# Side-chain replacements in a minibinder against a MerR family regulator

The target is a MerR family transcriptional regulator from Bacillaceae.

Target sequence: MVLERGIIMLTVKEAAKRVSIPTSTIRYYDKEGLLPFIERDENGYRVFKEEDLFWLELVTCMRKTKMSIGVLRHVAHLYMEGDKTLDERIKIFQDHQKKLLKQKQDVEDALEKLEIKMNILRSTS

Starting binder sequence: SDEETIKVIEKLAAYLAAFLAASSKEEKIKIYEEGHAVYMAWGEDDDDDDDDDYELLRLANNLFVNLFDAYEEVVSQ

Backbone model:
């Protein structure tokens, strides 16, 4: 934890621990252009503000649910433009949410059909 | 470092192959847990600099995602 100008700043190792991902994954996200707002200290090392951790957590979750790197890069770029892009950023996440809800419904439907089939198989033994 | 990332790639590829070849759910879960531990330690001892090879980072990350996907399919059964 690095204190600078009265703001708590975290190292990549501390940020990785807080978000529960490898330090090399954070560096990968940065090379993909997903972290355009992070700062560097005087030695060139990445430093993270508390608010950057919220974004890291969001990126990690979206990657686990198959949101593309390109879409996330676009959202990161829009975020750097400030509040004028808020509605567009929300729309992108709403579209992904709709995709996830459909996938959840398909899984629930398949589980229901499997349960019925297994009950039939067991009742005929 | 690139050397560590190459080792992580080799280990994750081996864990993925072993996961797919394993015959029991219990064995598959154990293999995943070992691969997850390798992934989580990746880069922990490195200095934070910009000398990482992008394509190596990408491959290592994608191998873990593939292992995770295979694991999720097993535990959802």
């Amino acid at each position: 934890m690095v204190l600078e100008r009265g703001i708590i700043m975290l190292t990549v190792k501390e940020a990785a621990k807080r978000v529960s991902i490898p330090t090399s994954t954070i560096r990968y996200y940065d090379k993909e252009g997903l972290l355009p707002f992070i700062e560097r200290d005087e030695n060139g090392y990445r430093v993270f503000k508390e608010e950057d951790l919220f974004w890291l957590e969001l990126v990690t979750c979206m990657r686990k649910t198959k949101m593309s790197i390109g879409v996330l890069r676009h959202v990161a770029h829009l975020y750097m433009e400030g509040d004028k892009t808020l509605d567009e950023r929300i729309k992108i996440f709403q579209d992904h949410q709709k995709k996830l809800l459909k996938q959840k419904q398909d899984v629930e439907d398949a589980l229901e059909k499997l349960e019925i089939k297994m009950n039939i198989l067991r009742s005929t033994s | 470092s690139d050397e560590e990332t190459i080792k992580v790639i080799e280990k994750l590829a081996a864990y993925l192959a072993a996961f797919l070849a394993a015959s029991s759910k219990e064995e598959k879960i154990k293999i995943y847990e070992e691969g997850h531990a390798v992934y989580m330690a990746w880069g922990e001892d490195d200095d934070d600099d910009d000398d990482d090879d992008y394509e190596l980072l990408r491959l290592a990350n994608n191998l873990f995602v593939n292992l995770f996907d295979a694991y999720e399919e097993v535990v959802s059964q």

All structures and outcomes here are computed predictions, untested by experiment.

## 1. D52Y

The starting design is the first baseline. Its loop residue D52, here replaced by tyrosine, forms a salt bridge with target R27 and a backbone hydrogen bond to target K31. When introduced into this binder, D52Y is predicted to impair binding. The candidate has no reliable bound arrangement, possibly because neutral tyrosine cannot balance the arginine's charge.

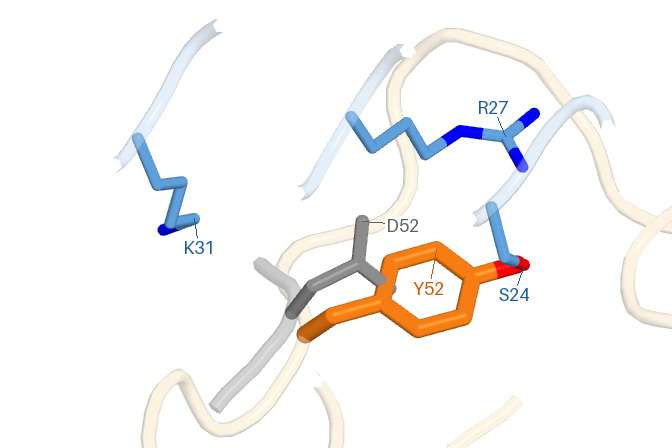
D52Y, with the old side chain in gray, the new one in orange, and target S24, R27 and K31 in blue. The close-ups each come from a single predicted structure, whose polar contacts are dashed; a bond that most other predictions lack is treated as absent in the text.

## 2. L57I

In the binder's third helix, L57 rests against target Y28 and K31. Due to its replacement by isoleucine, the modelled interaction is severely undermined. Where the binder sits becomes uncertain. The two side chains are equal in size, so the likely problem is shape: isoleucine branches right beside the backbone.

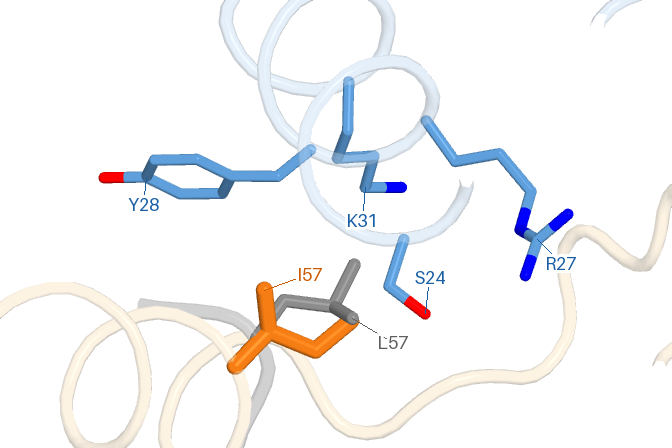
L57I beside target S24, R27, Y28 and K31.

## 3. D48Q

Binder loop residue D48 nestles against target V12, Y45 and R46, forms salt bridges with R27 and R46, and hydrogen-bonds to the R46 backbone. Once D48Q is introduced, the design is expected to bind far more weakly. No dependable complex emerges. Glutamine is longer and uncharged, which probably suits a site between two arginines poorly.

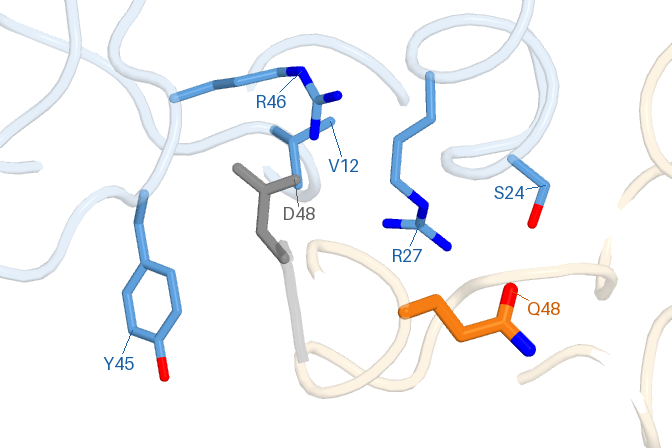
D48Q laid onto the baseline pose, with target V12, S24, R27, Y45 and R46.

## 4. N61D

N61, in the binder's third helix, touches target Y28. When placed in this binder, N61D has essentially no effect on predicted binding, and the baseline stays.

D61 keeps that contact and adds a salt bridge with target R63, while binder N62, F68 and D69 also gain contacts. However, binder M40 leaves target P22, and binder W42 and D52 lose backbone hydrogen bonds. The gains and losses may cancel.

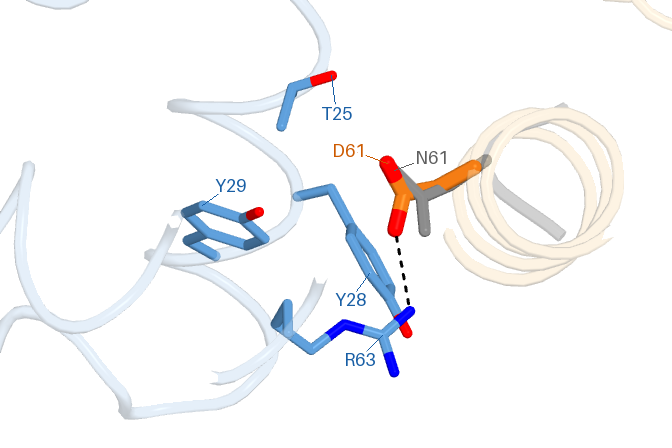
N61D among target T25, Y28, Y29 and R63.

## 5. Y39S

Y39, in the binder's second helix, lies against target P22 and hydrogen-bonds to target T25. Due to Y39S, the computed interaction is greatly weakened. The binder cannot be placed with confidence. Serine retains a hydroxyl, but presumably lacks both the reach for the threonine and the flat surface to cover the proline.

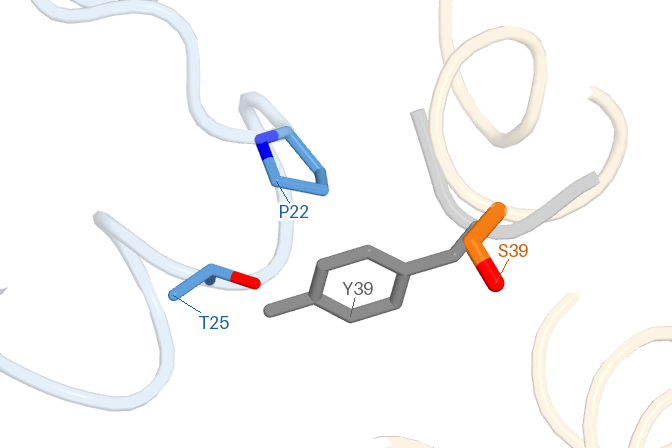
Y39S laid onto the baseline pose, with target P22 and T25.

## 6. M40V

The neighboring binder residue, M40, covers target S20, I21 and P22. Once valine replaces it, the design becomes a weaker binder in the prediction. Its position on the target is unresolved. A short, branched side chain may fail to span this stretch, and valine also favors helices less than methionine does.

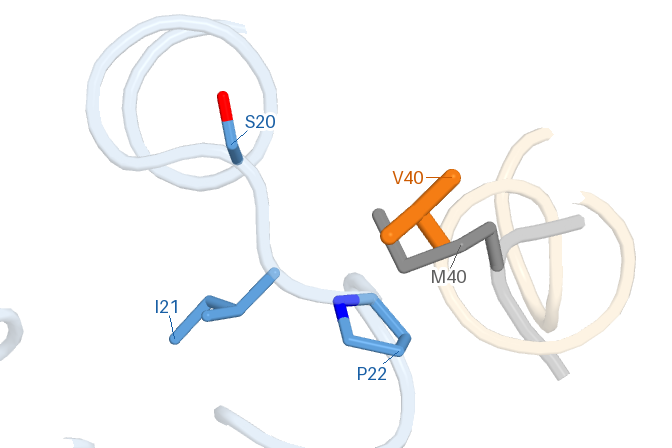
M40V next to target S20, I21 and P22.

## 7. L57N and N62D

Binder L57 contacts target Y28 and K31, whereas N62 in the same helix has no consistent partner. When introduced together, L57N and N62D impair predicted binding. No trustworthy pose results. A polar amide may be a poor substitute for leucine against the tyrosine ring, though either replacement could be responsible.

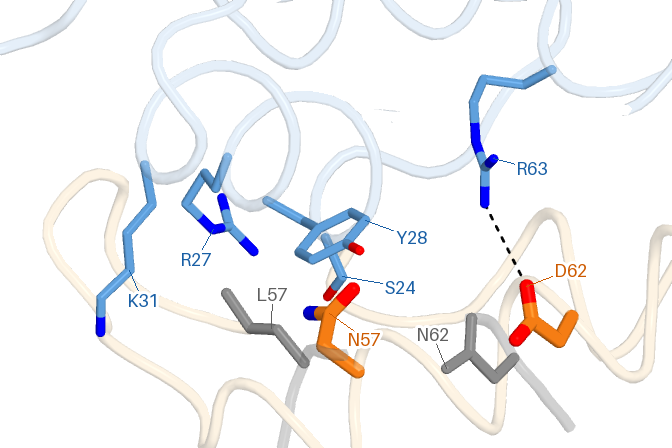
L57N and N62D with target S24, R27, Y28, K31 and R63.

## 8. D50N and L57A

Binder loop residue D50 forms salt bridges with target R40 and R46, and binder L57 leans on target Y28 and K31. Due to D50N and L57A, the predicted interaction is undermined. The new contacts cannot be read reliably. The pair removes both a charge and some nonpolar surface, and either loss could matter.

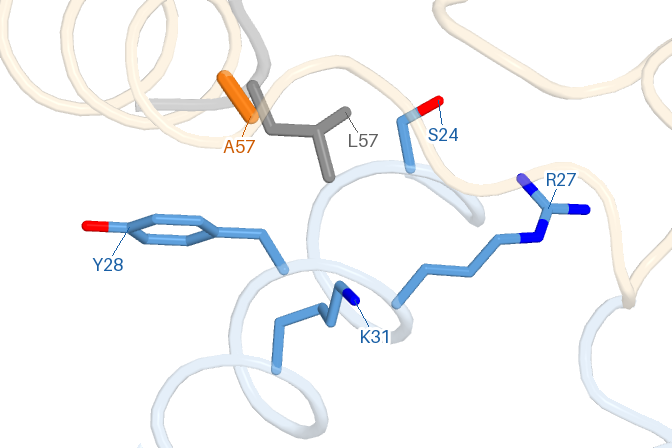
L57A facing target S24, R27, Y28 and K31.

## 9. W42D and E44L

In the binder's loop, W42 lies over target P22 and S24 and hydrogen-bonds to T23 and S24. The backbone of binder E44 also bonds to target T23. Once W42D and E44L are introduced, the design is predicted to bind much more weakly. It finds no convincing placement. Losing the broad indole ring is a plausible cause, but E44L may also disturb the loop.

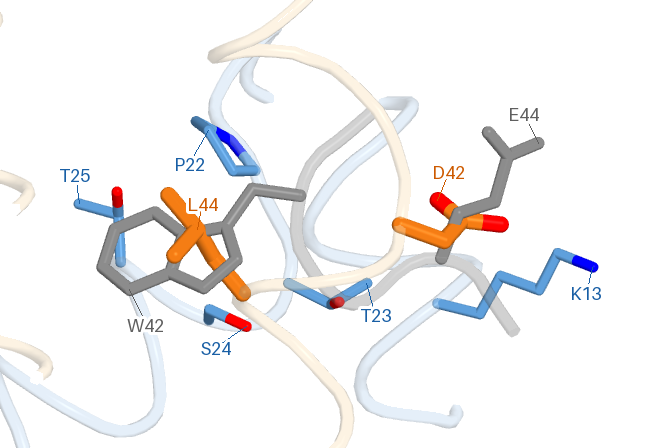
W42D and E44L laid onto the baseline pose, with target K13 and P22 through T25.

## 10. D50P and R58Q

Binder D50 pairs with target R40 and R46, while R58 in the binder's third helix lies along target Y28. When made in this binder, D50P and R58Q sharply impair computed binding. The complex is poorly defined. Proline removes the charge and restricts the backbone, which could distort the loop, although the share due to R58Q is unknown.

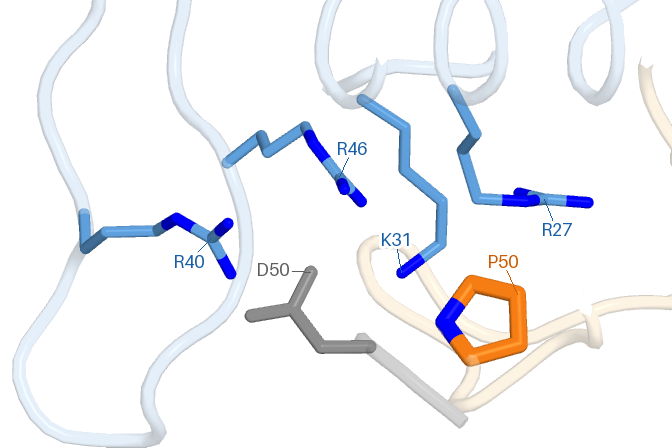
D50P laid onto the baseline pose, with target R27, K31, R40 and R46.

## 11. L57Y and R58V

Binder L57 and R58 both meet target Y28, and L57 also reaches target K31. Due to L57Y and R58V, the modelled interaction is heavily undermined. No bound geometry is well supported. Tyrosine may crowd the site and valine may be too short for it, but their effects cannot be separated.

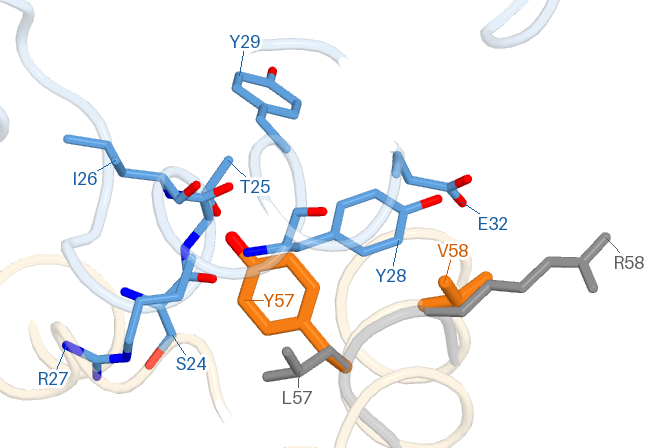
L57Y and R58V laid onto the baseline pose, with target S24 through Y29 and E32.

## 12. V65F

V65, farther along the binder's third helix, makes no lasting contact with the target. Once V65F is introduced, the design is predicted to be a tighter binder.

F65 settles against target R63 and K64, and binder F68 now meets K64 too. The larger ring probably reaches the hydrocarbon stems of these basic side chains. That apparently outweighs binder M40 losing target P22 and binder D52 losing its bond to target K31. This candidate becomes the baseline.

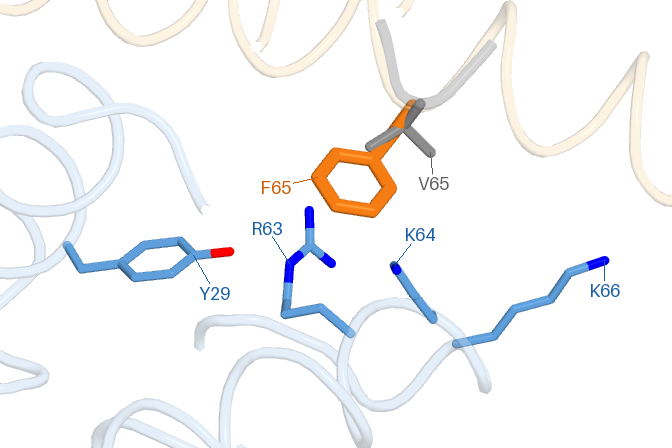
V65F near target Y29, R63, K64 and K66.

## 13. W42Y and D52E

In this baseline, binder W42 covers target P22 and S24, and binder D52 pairs with target R27. When introduced together, W42Y and D52E are expected to impair binding severely.

Y42 touches target S24 but no longer P22, and binder E44 loses a backbone hydrogen bond to target K13. E52 keeps the salt bridge and adds a backbone bond to target K31, while binder M40 and N61 also gain contacts. The smaller ring at 42 is thus the likelier culprit, though it is not tested alone.

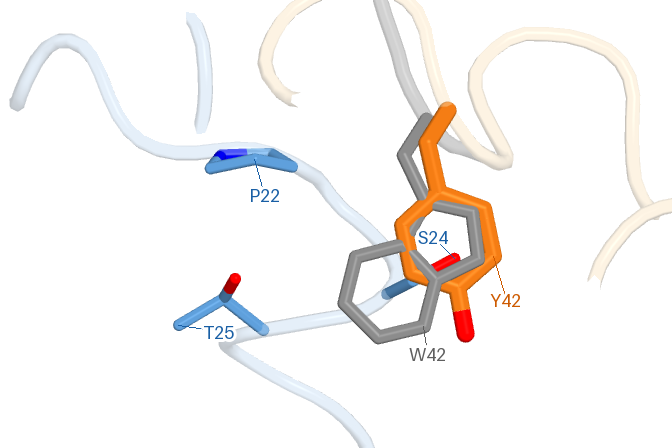
W42Y beside target P22, S24 and T25.

## 14. Y54L

Y54, early in the binder's third helix, contacts target Y28, K31 and E32 and hydrogen-bonds to E32. Due to Y54L, the predicted interaction is reinforced.

Leucine keeps the same neighbors without the hydrogen bond. Binder R58 gains a salt bridge with target E32, and binder D52 recovers its backbone bond to target K31. The smaller side chain may free the glutamate for a charged partner. Y54L joins V65F in the baseline.

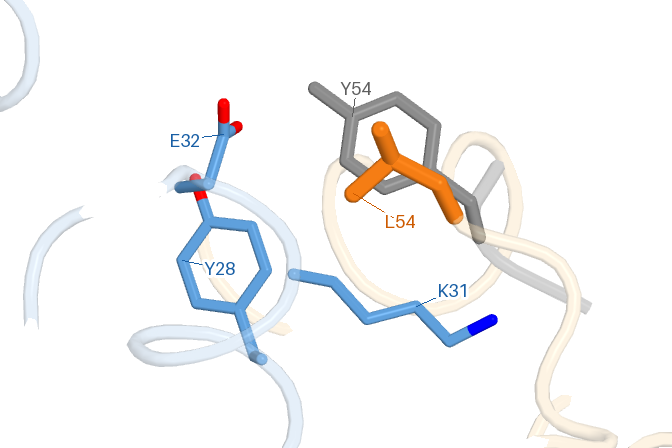
Y54L against target Y28, K31 and E32.

## 15. A18K

A18 lies in the binder's first helix and has no regular target partner. Once A18K is introduced, the design is computed to bind neither more tightly nor more weakly. Lysine does not engage the target either, presumably because it is too distant. The replacement is not kept.

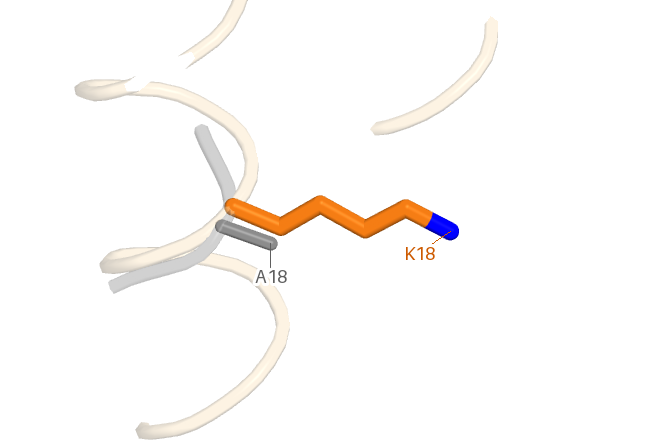
A18K, with no target residue close enough to be drawn.

## 16. L57F and F68L

Binder L57 now rests on target Y28, and F68 in the same helix on target K64. When brought into this binder, L57F and F68L strongly impair modelled binding.

F57 touches target R27, Y28 and K31, but L68 has no steady partner. Binder W42 also loses target P22, and binder F65 loses target R63. A rigid ring at 57 may displace other parts of the interface, or the ring at 68 may be missed.

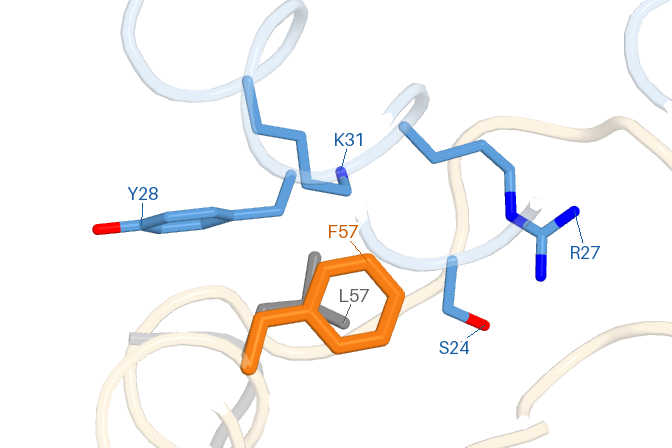
L57F with target S24, R27, Y28 and K31.

## 17. F65A

Binder F65 lies against target R63 and K64. Due to F65A, the computed interaction is weakened.

Alanine reaches neither residue, and binder F68 also lets go of target K64. The salt bridging to target R27 shifts from binder D46 and D52 to D48, while binder W42 and N61 gain hydrogen bonds. Together with V65F, this suggests that position 65 needs a large side chain. The baseline keeps F65.

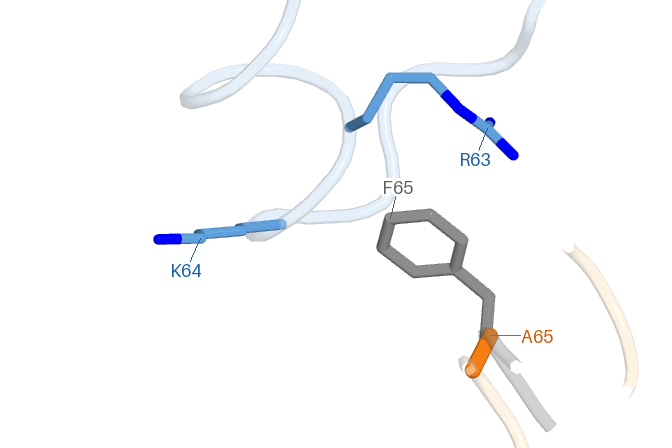
F65A opposite target R63 and K64.

## 18. L57M and N66S

Binder L57 touches target Y28, while N66 in the same helix has no persistent target contact. Once L57M and N66S are introduced, the design is expected to bind more tightly.

M57 spreads across target S24, R27 and Y28, and S66 remains unengaged. Flexible, unbranched methionine may fit where isoleucine and aromatic rings do not, although an indirect contribution from N66S cannot be excluded. Both replacements enter the baseline.

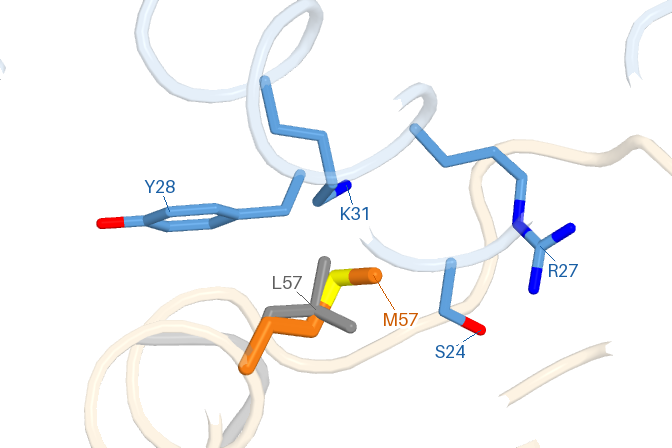
L57M among target S24, R27, Y28 and K31.

## 19. F68W

Binder F68 leans on target K64. When introduced into this binder, F68W impairs predicted binding.

W68 keeps the contact and binder D69 gains a salt bridge with target K66, but binder N61 loses its hydrogen bond to target R63. The bulkier ring may nudge the helix, though these contacts do not clearly explain the decline. F68 stays.

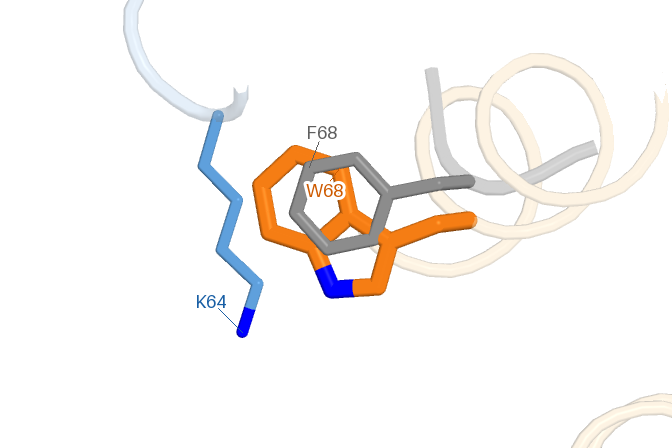
F68W beside target K64.

## What this target wants from a binder

The best design is candidate 18, which carries Y54L, L57M, V65F and N66S. It is predicted to bind far better than the start, with a confidently modelled interface.

Final sequence: SDEETIKVIEKLAAYLAAFLAASSKEEKIKIYEEGHAVYMAWGEDDDDDDDDDLELMRLANNLFFSLFDAYEEVVSQ

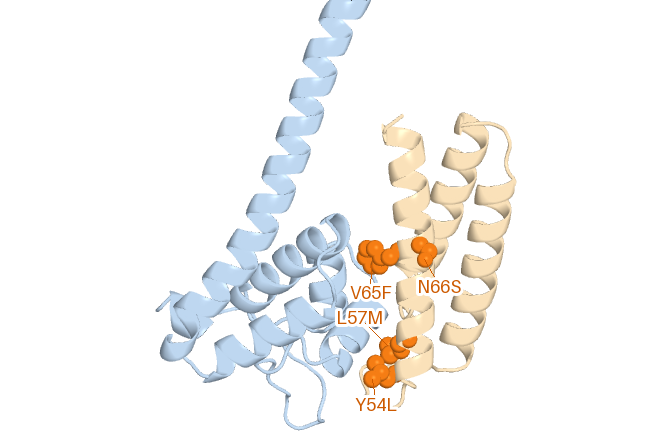
The final complex, with the target in pale blue, the binder in pale orange, and the side chains changed by Y54L, L57M, V65F and N66S as orange spheres.

The predictions favor large side chains over target S20 through T25, supplied by binder Y39, M40 and W42. They also favor an acidic loop, with binder D46 and D52 facing target R27, D48 facing target R46, and D50 facing target R40 and R46. Every candidate that shrinks one of those large residues or removes the charge at 48, 50 or 52 fares worse, although positions 42 and 50 are changed only alongside others.

Along the binder's third helix, the predictions favor well-fitted nonpolar side chains. Leucine at 54 and methionine at 57 meet target Y28, as do binder R58 and N61, which also bond to target E32 and R63, respectively. Phenylalanines at 65 and 68 cover the patch formed by target R63 and K64.

The predictions argue against isoleucine at binder position 57, small residues at 65 and tryptophan at 68. On the weaker evidence of paired replacements, they also disfavor small, polar or aromatic residues at 57. An added salt bridge at 61 or a distant charge at 18 brings no predicted gain.